User: The target is phospholipase D from Chloroflexota: MLFCYMGMIIDGKTAYILTANMTLSALGGSSSTTNREYGIVDTNAQDVQGAIDIFNADWDRKDVQVNGSNLVVSPINSRDAFLSLINGAQKSLIVEAEEMQDQQVEQALINAVKRGVAVQVVLPQPQSGSDSNQQGIDTITNGGVKVRESSKLYMHAKMMVADSQKAFVGSENISTASFERNRELGVIIADGNVINTLQQTFQQDWNDSRGS

The starting minibinder is: MKKDWESRKIKTKEELKKFLNEELPKIVKENDGEAKVKLELEKEGKKVLLKINAYKLKNGDLFAPVILEVDGKKARMFLPSDNFLENLESLVE

The predicted pose of the binder on its target:
């Protein structure tokens, strides 16, 4: 199992769930000025306990379950959480992702378009040479998903908002490795203020991005 | 079997780099792919304790959950497994 997430639990009361690295001087979260990143401060007791249980299991090299929380944890429940969020969308779905390399999630995005959902995806602009996202981009674009590529900042975020009411933020890339092999951590969010901030940031990134 | 913590006091950034790059991999190798280490440091006039439970991944990289203690507060944190040593060094910069 490859450990690909960055997170922090302070005093057994607060979990920080991040898309970026932290430094000691940046306790409480940070964002890169060259990357799109998010951090969530989570004080929900079930989420904090779930994060502690994952930490202890990884500390002891033991298996763990994450029942009764809003946590999205690879390889335990993450693809199912992504599919549930996408399949539940009825009006709009906005996505910021670093990778687009999972057939089931790609098909779910297409199915959302078929239901009449306005689906918008921002991915990083490829560097020269081949783009590992190209097949996924072609697949979802051919299915009617609107895709733009960010060049002003590197799109390192992993975020979705469905219907302006329910969001995901975490370390999980839309890839088989991130869903099935890696340890990843994210959270499902219903807080209106957090969702408004995510949507405002997405709108800026969408406006700064160009069509694929 | 390695059961007990190995403790070190680190006074300079150079001592930290030397420990992480040279000594920690040796301790992990000598103890069947894992090491429990306590590092005492000072940053900006505050005492910092790092508890590291390092182990070797199949790809050869070192990884560990970390417990950080500063002024009596504890944080549980992870660093990405790729470039673990560089990430751990940046925590104290």
């Amino acid at each position: 199992m490859l450990f690909c997430y960055m997170g922090m639990i302070i005093d057994g009361k607060t979990a920080y769930i991040l898309t970026a690295n932290m430094t000691l001087s940046a306790l409480g979260g940070s964002s890169s000025t060259t990357n799109r990143e998010y951090g969530i401060v989570d004080t929900n007791a079930q989420d904090v306990q779930g994060a502690i249980d994952i930490f202890n299991a990884d500390w002891d090299r033991k298996d763990v379950q994450v029942n009764g929380s809003n946590l999205v944890v690879s390889p335990i429940n993450s693809r199912d959480a992504f599919l549930s969020l996408i399949n539940g969308a009825q009006k709009s779905l906005i996505v910021e992702a670093e990778e687009m390399q999972d057939q089931q999630v790609e098909q779910a995005l297409i199915n959302a378009v078929k239901r009449g959902v306005a689906v918008q995806v921002v991915l990083p602009q490829p560097q020269s040479g081949s783009d590992s996202n190209q097949q996924g981009i072609d697949t979802i674009t051919n299915g009617g998903v609107k895709v733009r590529e960010s060049s002003k900042l590197y799109m390192h975020a992993k975020m979705m908002v469905a219907d302006s009411q329910k969001a995901f933020v975490g370390s999980e890339n839309i890839s088989t490795a991130s869903f099935e092999r890696n340890r990843e951590l994210g959270v499902i969010i219903a807080d209106g203020n957090v969702i408004n901030t995510l949507q405002q940031t997405f709108q800026q990134d969408w406006n700064d991005s160009r069509g694929s | 079997m390695k059961k007990d913590w190995e403790s070190r006091k680190i006074k300079t950034k150079e001592e930290l780099k030397k420990f992480l790059n040279e000594e920690l991999p040796k301790i992990v190798k000598e103890n069947d792919g894992e090491a429990k280490v306590k590092l005492e440091l000072e940053k900006e006039g505050k005492k910092v304790l790092l508890k590291i439970n390092a182990y070797k991944l199949k790809n050869g990289d070192l990884f560990a959950p970390v417990i950080l203690e500063v002024d009596g507060k504890k944080a549980r944190m992870f660093l990405p497994s790729d470039n673990f040593l560089e990430n751990l060094e940046s925590l104290v910069e």

All structures and binding outcomes here are predictions from modeled interfaces, not measurements.

What do Ala75→Leu, Arg76→Leu and Met77→Gln do in the binder's fifth strand?

Expert: This variant is predicted to bind more weakly. Originally, Ala75 and Met77 rest against target Met8, while Arg76 pairs backbones with target Ile9 and touches target Phe55. The variant cannot be placed reliably, which suggests this stretch matters without singling out a mutation. The starting design remains the current lead.

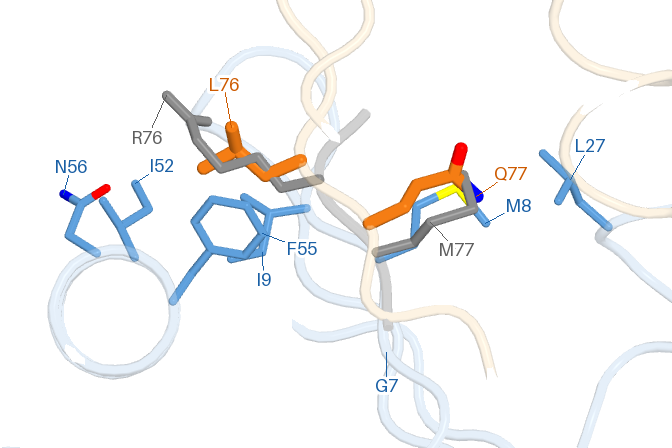
Arg76→Leu and Met77→Gln near target Met8, Ile9 and Phe55, with old side chains gray, new ones orange and target residues blue. Each close-up shows one of several predicted models, with close polar atoms joined by dashes; the description keeps to bonds found in a majority of the models.

User: What about Phe63→Lys, Phe78→Met and Leu91→Glu?

Expert: Predicted affinity is about the same, so the current lead stays. In a shifted pose, fourth-strand Lys63 forms a salt bridge with target Asp58, possibly offset by the nearby positive charge of target Arg183. Fifth-strand Met78 keeps the backbone bond to target Gly7 and lies against target Ile54 and Phe55. Glu91, in the second helix, has no lasting contact.

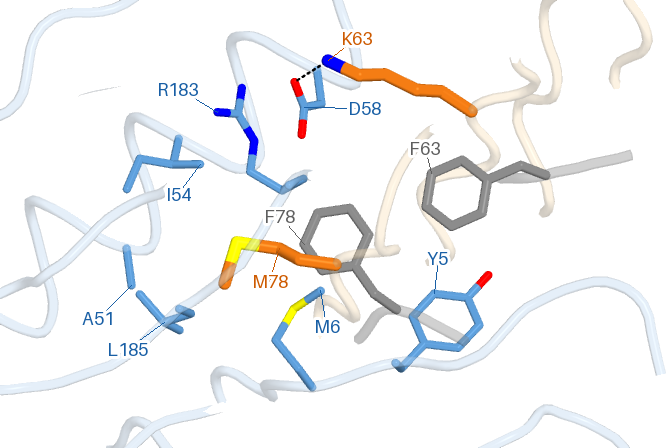
Phe78→Met and Phe63→Lys with target Ile54, Asp58 and Arg183.

User: And Pro65→Leu with Lys73→His?

Expert: Predicted binding hardly changes, and neither is kept. Fourth-strand Leu65 covers target Phe55, Asp58 and Trp59 as proline does, so another nonpolar residue seems acceptable. The pose moves, and fifth-strand His73 hydrogen-bonds to target Asp11, without net benefit.

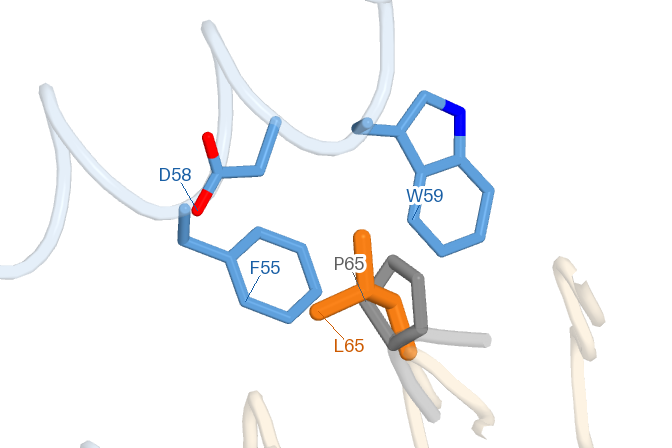
Pro65→Leu beside target Phe55, Asp58 and Trp59.

User: How do Glu34→Gln and Asn53→Ala fare, in the second and third strands?

Expert: The variant is predicted to bind about as tightly, leaving the current lead in place. The binder shifts, losing its salt bridge to target Arg61 and its hydrogen bond to the target's Trp59 backbone, though Ala53 still touches that tryptophan. These polar links appear dispensable here.

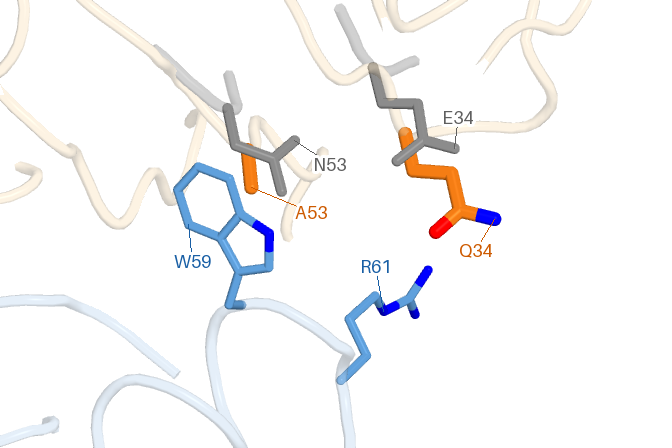
Asn53→Ala and Glu34→Gln with target Trp59 and Arg61.

User: What of Glu34→Leu, Val70→His and Phe78→Ala?

Expert: Predicted affinity is similar, and none carries forward. Leu34 only grazes target Arg61, and fourth-strand position 70 stays out of contact. Ala78 gives up target Gly7 and Phe55 for target Tyr5. The binder repositions and its Lys73 meets target Asp11, perhaps compensating for the missing ring.

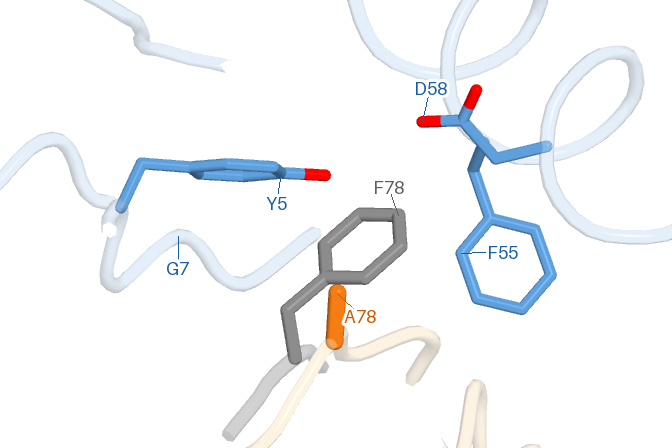
Phe78→Ala near target Tyr5, Gly7 and Phe55.

User: What happens with Phe63→Tyr, Met77→Ile and Ser90→Lys?

Expert: This variant is predicted to bind more tightly and becomes the current lead. Position 63, previously without a stable partner, reaches target Phe3, and second-helix Lys90 settles against target Thr23, which serine only brushes. Ile77 touches target Met8 more lightly than methionine, but binder Arg76 and Ser81 gain target Ile52 and Phe3, respectively. Broader packing may explain the gain, though no mutation is isolated.

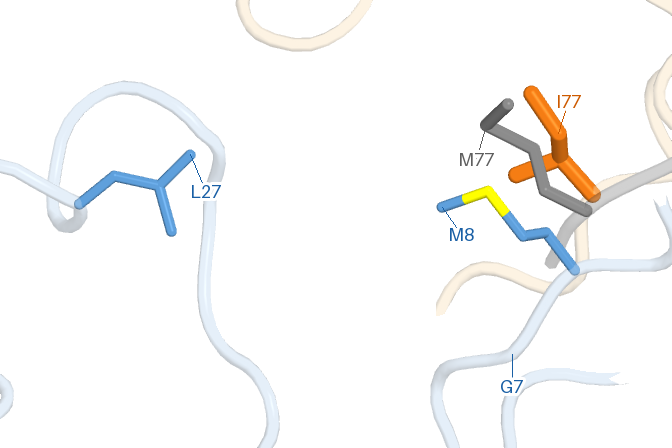
Met77→Ile beside target Gly7, Met8 and Leu27.

User: And Tyr55→Ser with Tyr63→Phe?

Expert: Predicted affinity is lower, so both are dropped. Third-strand Ser55 hydrogen-bonds to target Arg61 in place of tyrosine's packing, and binder Glu34 also stops packing there. Phe63 still meets target Phe3, although binder Ser81 no longer does. A broad ring may suit the arginine better than serine, but the lost hydroxyl at 63 could also matter.

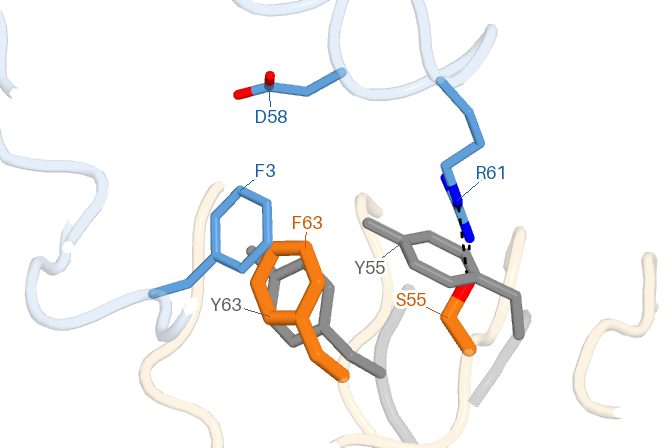
Tyr63→Phe and Tyr55→Ser with target Phe3, Asp58 and Arg61.

User: How about Tyr55→Arg and Pro65→Thr?

Expert: The pair is predicted to bind more weakly than the current lead. Arg55 puts a positive charge beside target Arg61, where repulsion is plausible. Thr65 retains target Phe55 and Trp59 but loses target Asp58, and its hydroxyl may suit that aromatic patch poorly.

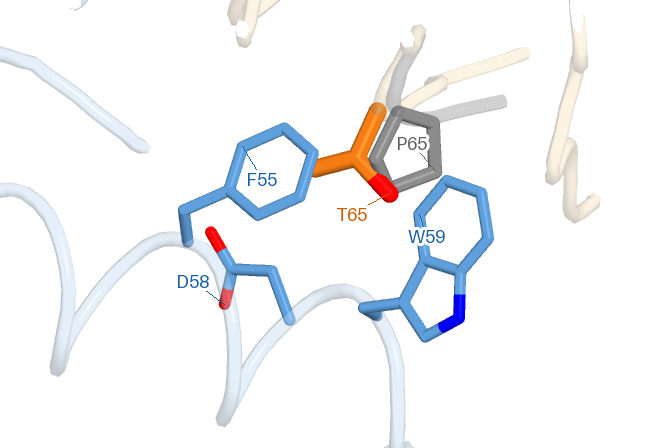
Pro65→Thr near target Phe55, Asp58 and Trp59.

User: What do Glu34→Gln, Ile67→Arg and Ile77→Asn give?

Expert: They give lower predicted affinity, and the current lead stands. Gln34 trades the salt bridge with target Arg61 for a hydrogen bond. Fourth-strand Arg67 stays against target Phe55 and Trp59 and bonds to target Asn56. Asn77 pairs backbones with target Ile9, but in the shifted pose binder Lys74 and Arg76 lose their backbone bonds to target Asp11 and Ile9. Disturbed strand pairing may outweigh the new bonds.

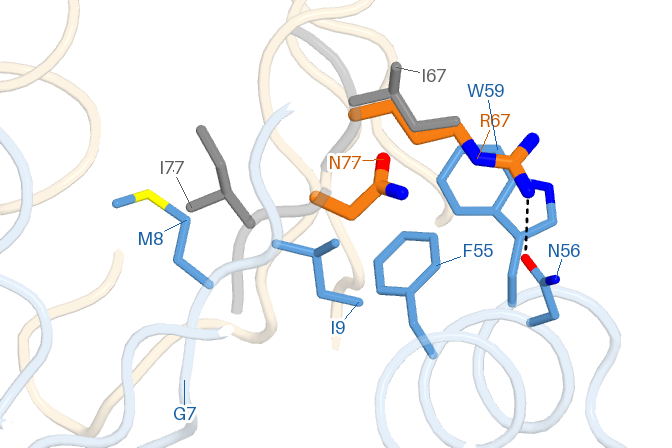
Ile67→Arg and Ile77→Asn with target Ile9, Phe55, Asn56 and Trp59.

User: And Glu34→Phe, Asn53→Pro and Ile77→Met?

Expert: Predicted binding is essentially level, so none is adopted. Phe34 and Pro53 still touch target Arg61 and Trp59, respectively, without the polar bonds. Met77 lies against target Tyr5 and Met8. As the pose adjusts, the fifth strand gains a backbone bond to target Met6 and loses one to target Asp11, possibly an even trade.

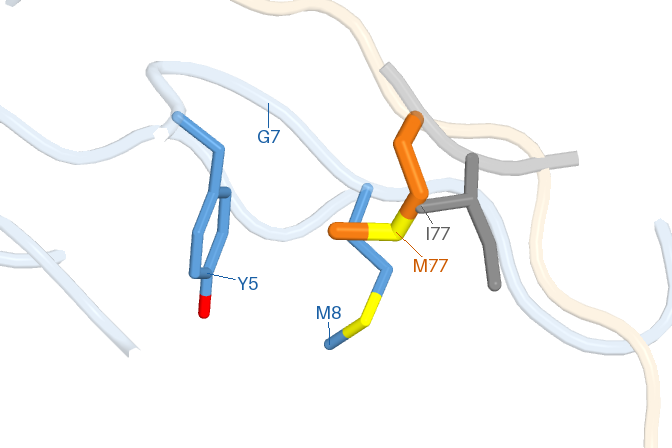
Ile77→Met beside target Tyr5, Gly7 and Met8.

User: What about Glu42→Thr and Asp61→Lys, in the second and fourth strands?

Expert: Predicted affinity is higher, making this the current lead. Neither position holds a target contact before or after, so their contacts do not explain the result. The binder resettles, with its Asn53 and Ala54 hydrogen-bonding to target Arg61 and its Tyr63 leaving target Phe3 to bond with target Asp58. The effect may be indirect.

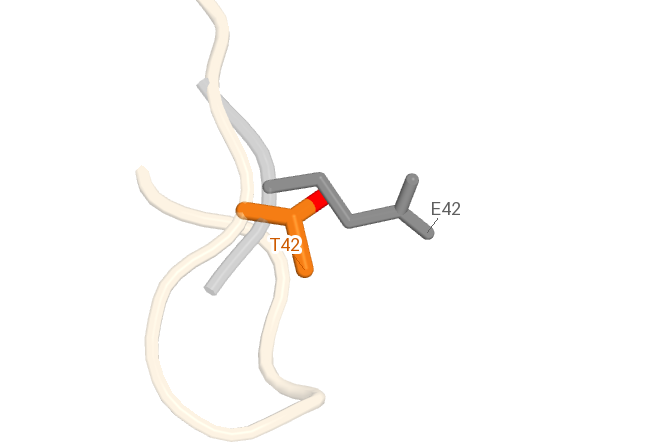
Glu42→Thr, with the old binder overlaid on the new pose and no target residue near enough to draw.

User: How do Lys51→Glu, Asn59→Ser and Glu86→Lys fare?

Expert: The variant is predicted to bind more tightly and takes over as the current lead. Loop residue Ser59 keeps asparagine's hydrogen bond to target Asn182 and adds packing and backbone pairing with target Arg181, which binder Lys58 now also touches. The smaller side chain may let the loop sit closer. Third-strand Glu51 still rests on target Trp59 and second-helix Lys86 has no stable contact, but either charge reversal could contribute.

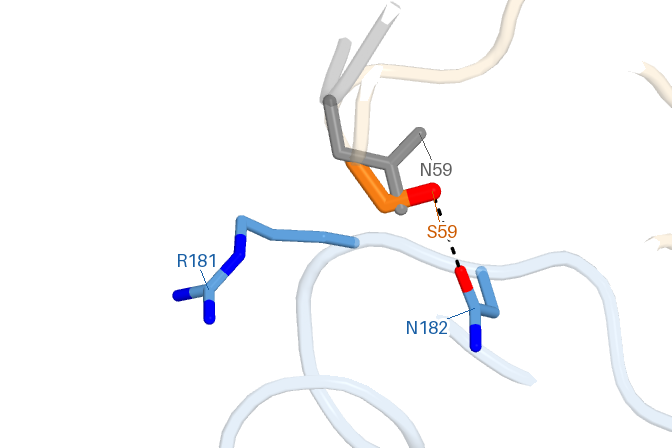
Asn59→Ser with target Arg181 and Asn182.

User: And Glu51→Lys, Ser59→Gly and Phe78→Ile?

Expert: Predicted affinity is lower, so these are set aside. Lys51 only skims target Trp59, and Gly59 loses the bonds to target Arg181 and Asn182. In the current lead, Phe78 nestles among target Met6, Gly7, Ile9, Ile54, Phe55 and Leu185. Ile78 covers less of this pocket, and its backbone pairing moves from target Met6 and Gly7 to Met8. Both the loop and pocket changes are plausible causes.

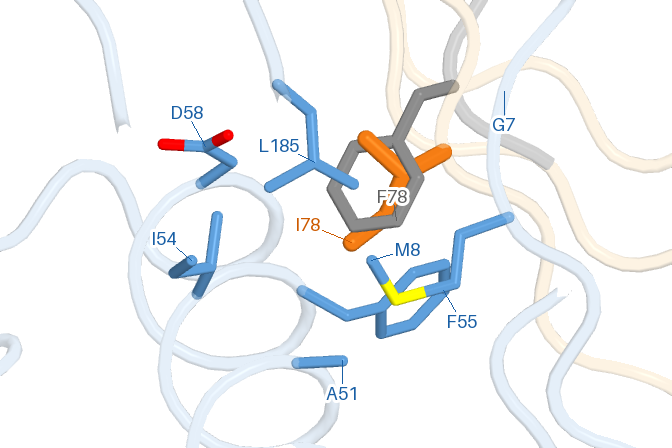
Phe78→Ile near target Met8, Ala51, Ile54 and Phe55.

User: What of Asn53→Gln, Ile67→Val and Leu68→Arg?

Expert: Predicted affinity is little changed, and the current lead stays. Gln53 preserves the contacts with target Trp59 but drops the bond to target Arg61. Val67 still reaches target Phe55 and Trp59, suggesting a smaller hydrophobic residue suffices. Neighboring position 68 makes no consistent contact either way.

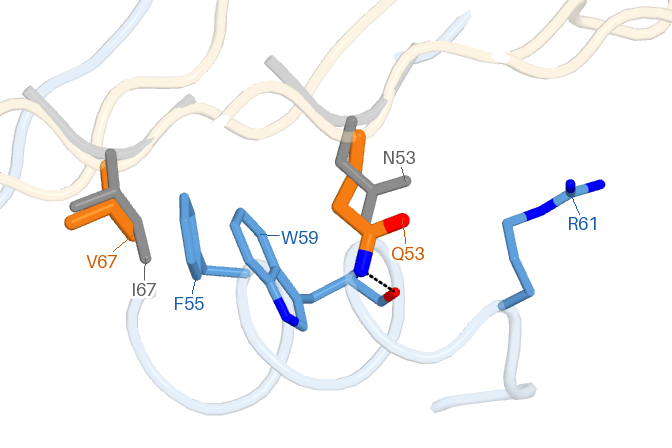
Asn53→Gln and Ile67→Val with target Phe55, Trp59 and Arg61.

User: What happens with Pro65→Ser, Phe78→Met and Asn87→Asp?

Expert: This variant is predicted to bind far more weakly and is not kept. Ser65 loses target Asp58. Met78 retains its backbone bonds but packs only against target Gly7. In the second helix, Asp87 loses target Asn21, and binder Leu91 leaves target Cys4. Methionine at 78 is tolerated in a variant of the starting design, so the cost may reflect the newer pose or the combined losses.

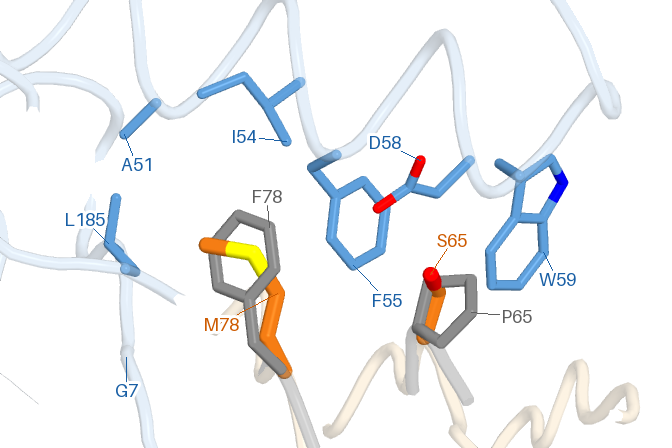
Phe78→Met and Pro65→Ser with target Gly7, Phe55, Asp58 and Leu185.

User: Which design is best overall?

Expert: The current lead, predicted to bind far more tightly than the start, carries Glu42→Thr, Lys51→Glu, Asn59→Ser, Asp61→Lys, Phe63→Tyr, Met77→Ile, Glu86→Lys and Ser90→Lys.

Its sequence is: MKKDWESRKIKTKEELKKFLNEELPKIVKENDGEAKVKLELTKEGKKVLLEINAYKLKSGKLYAPVILEVDGKKARIFLPSDNFLKNLEKLVE

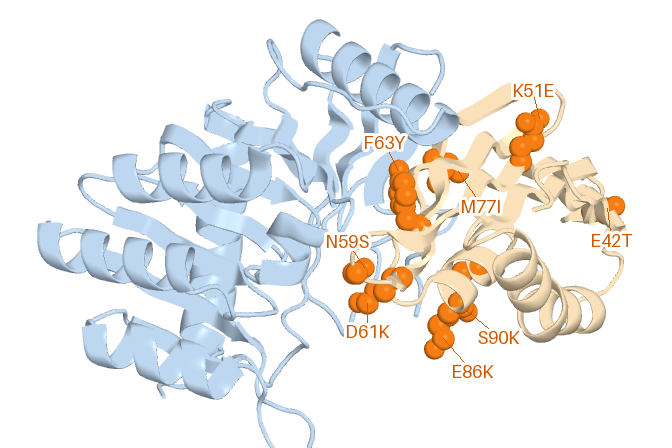
The final complex, with the target pale blue, the binder pale orange and side chains differing from the start as orange spheres.

User: What does this target want from a binder?

Expert: The predictions favor binder residues 75–78 running along target Met6 to Ile9 with backbone pairing, and, in the final pose, Phe78 filling the hydrophobic pocket. They also favor nonpolar residues at binder 65 and 67 over target Phe55 and Trp59. Around that center, the preferred design sets binder Tyr55 against target Arg61, Tyr63 by target Asp58, Ser59 beside target Arg181 and Asn182, and Asn87 at target Asn21. Binder positions 34 and 53 appear permissive.

Because the mutations come in groups, these preferences are inferences. The predictions argue against disrupting the strand pairing, putting polar residues at binder 65, 67 or 77, and bringing a positive charge next to target Arg61.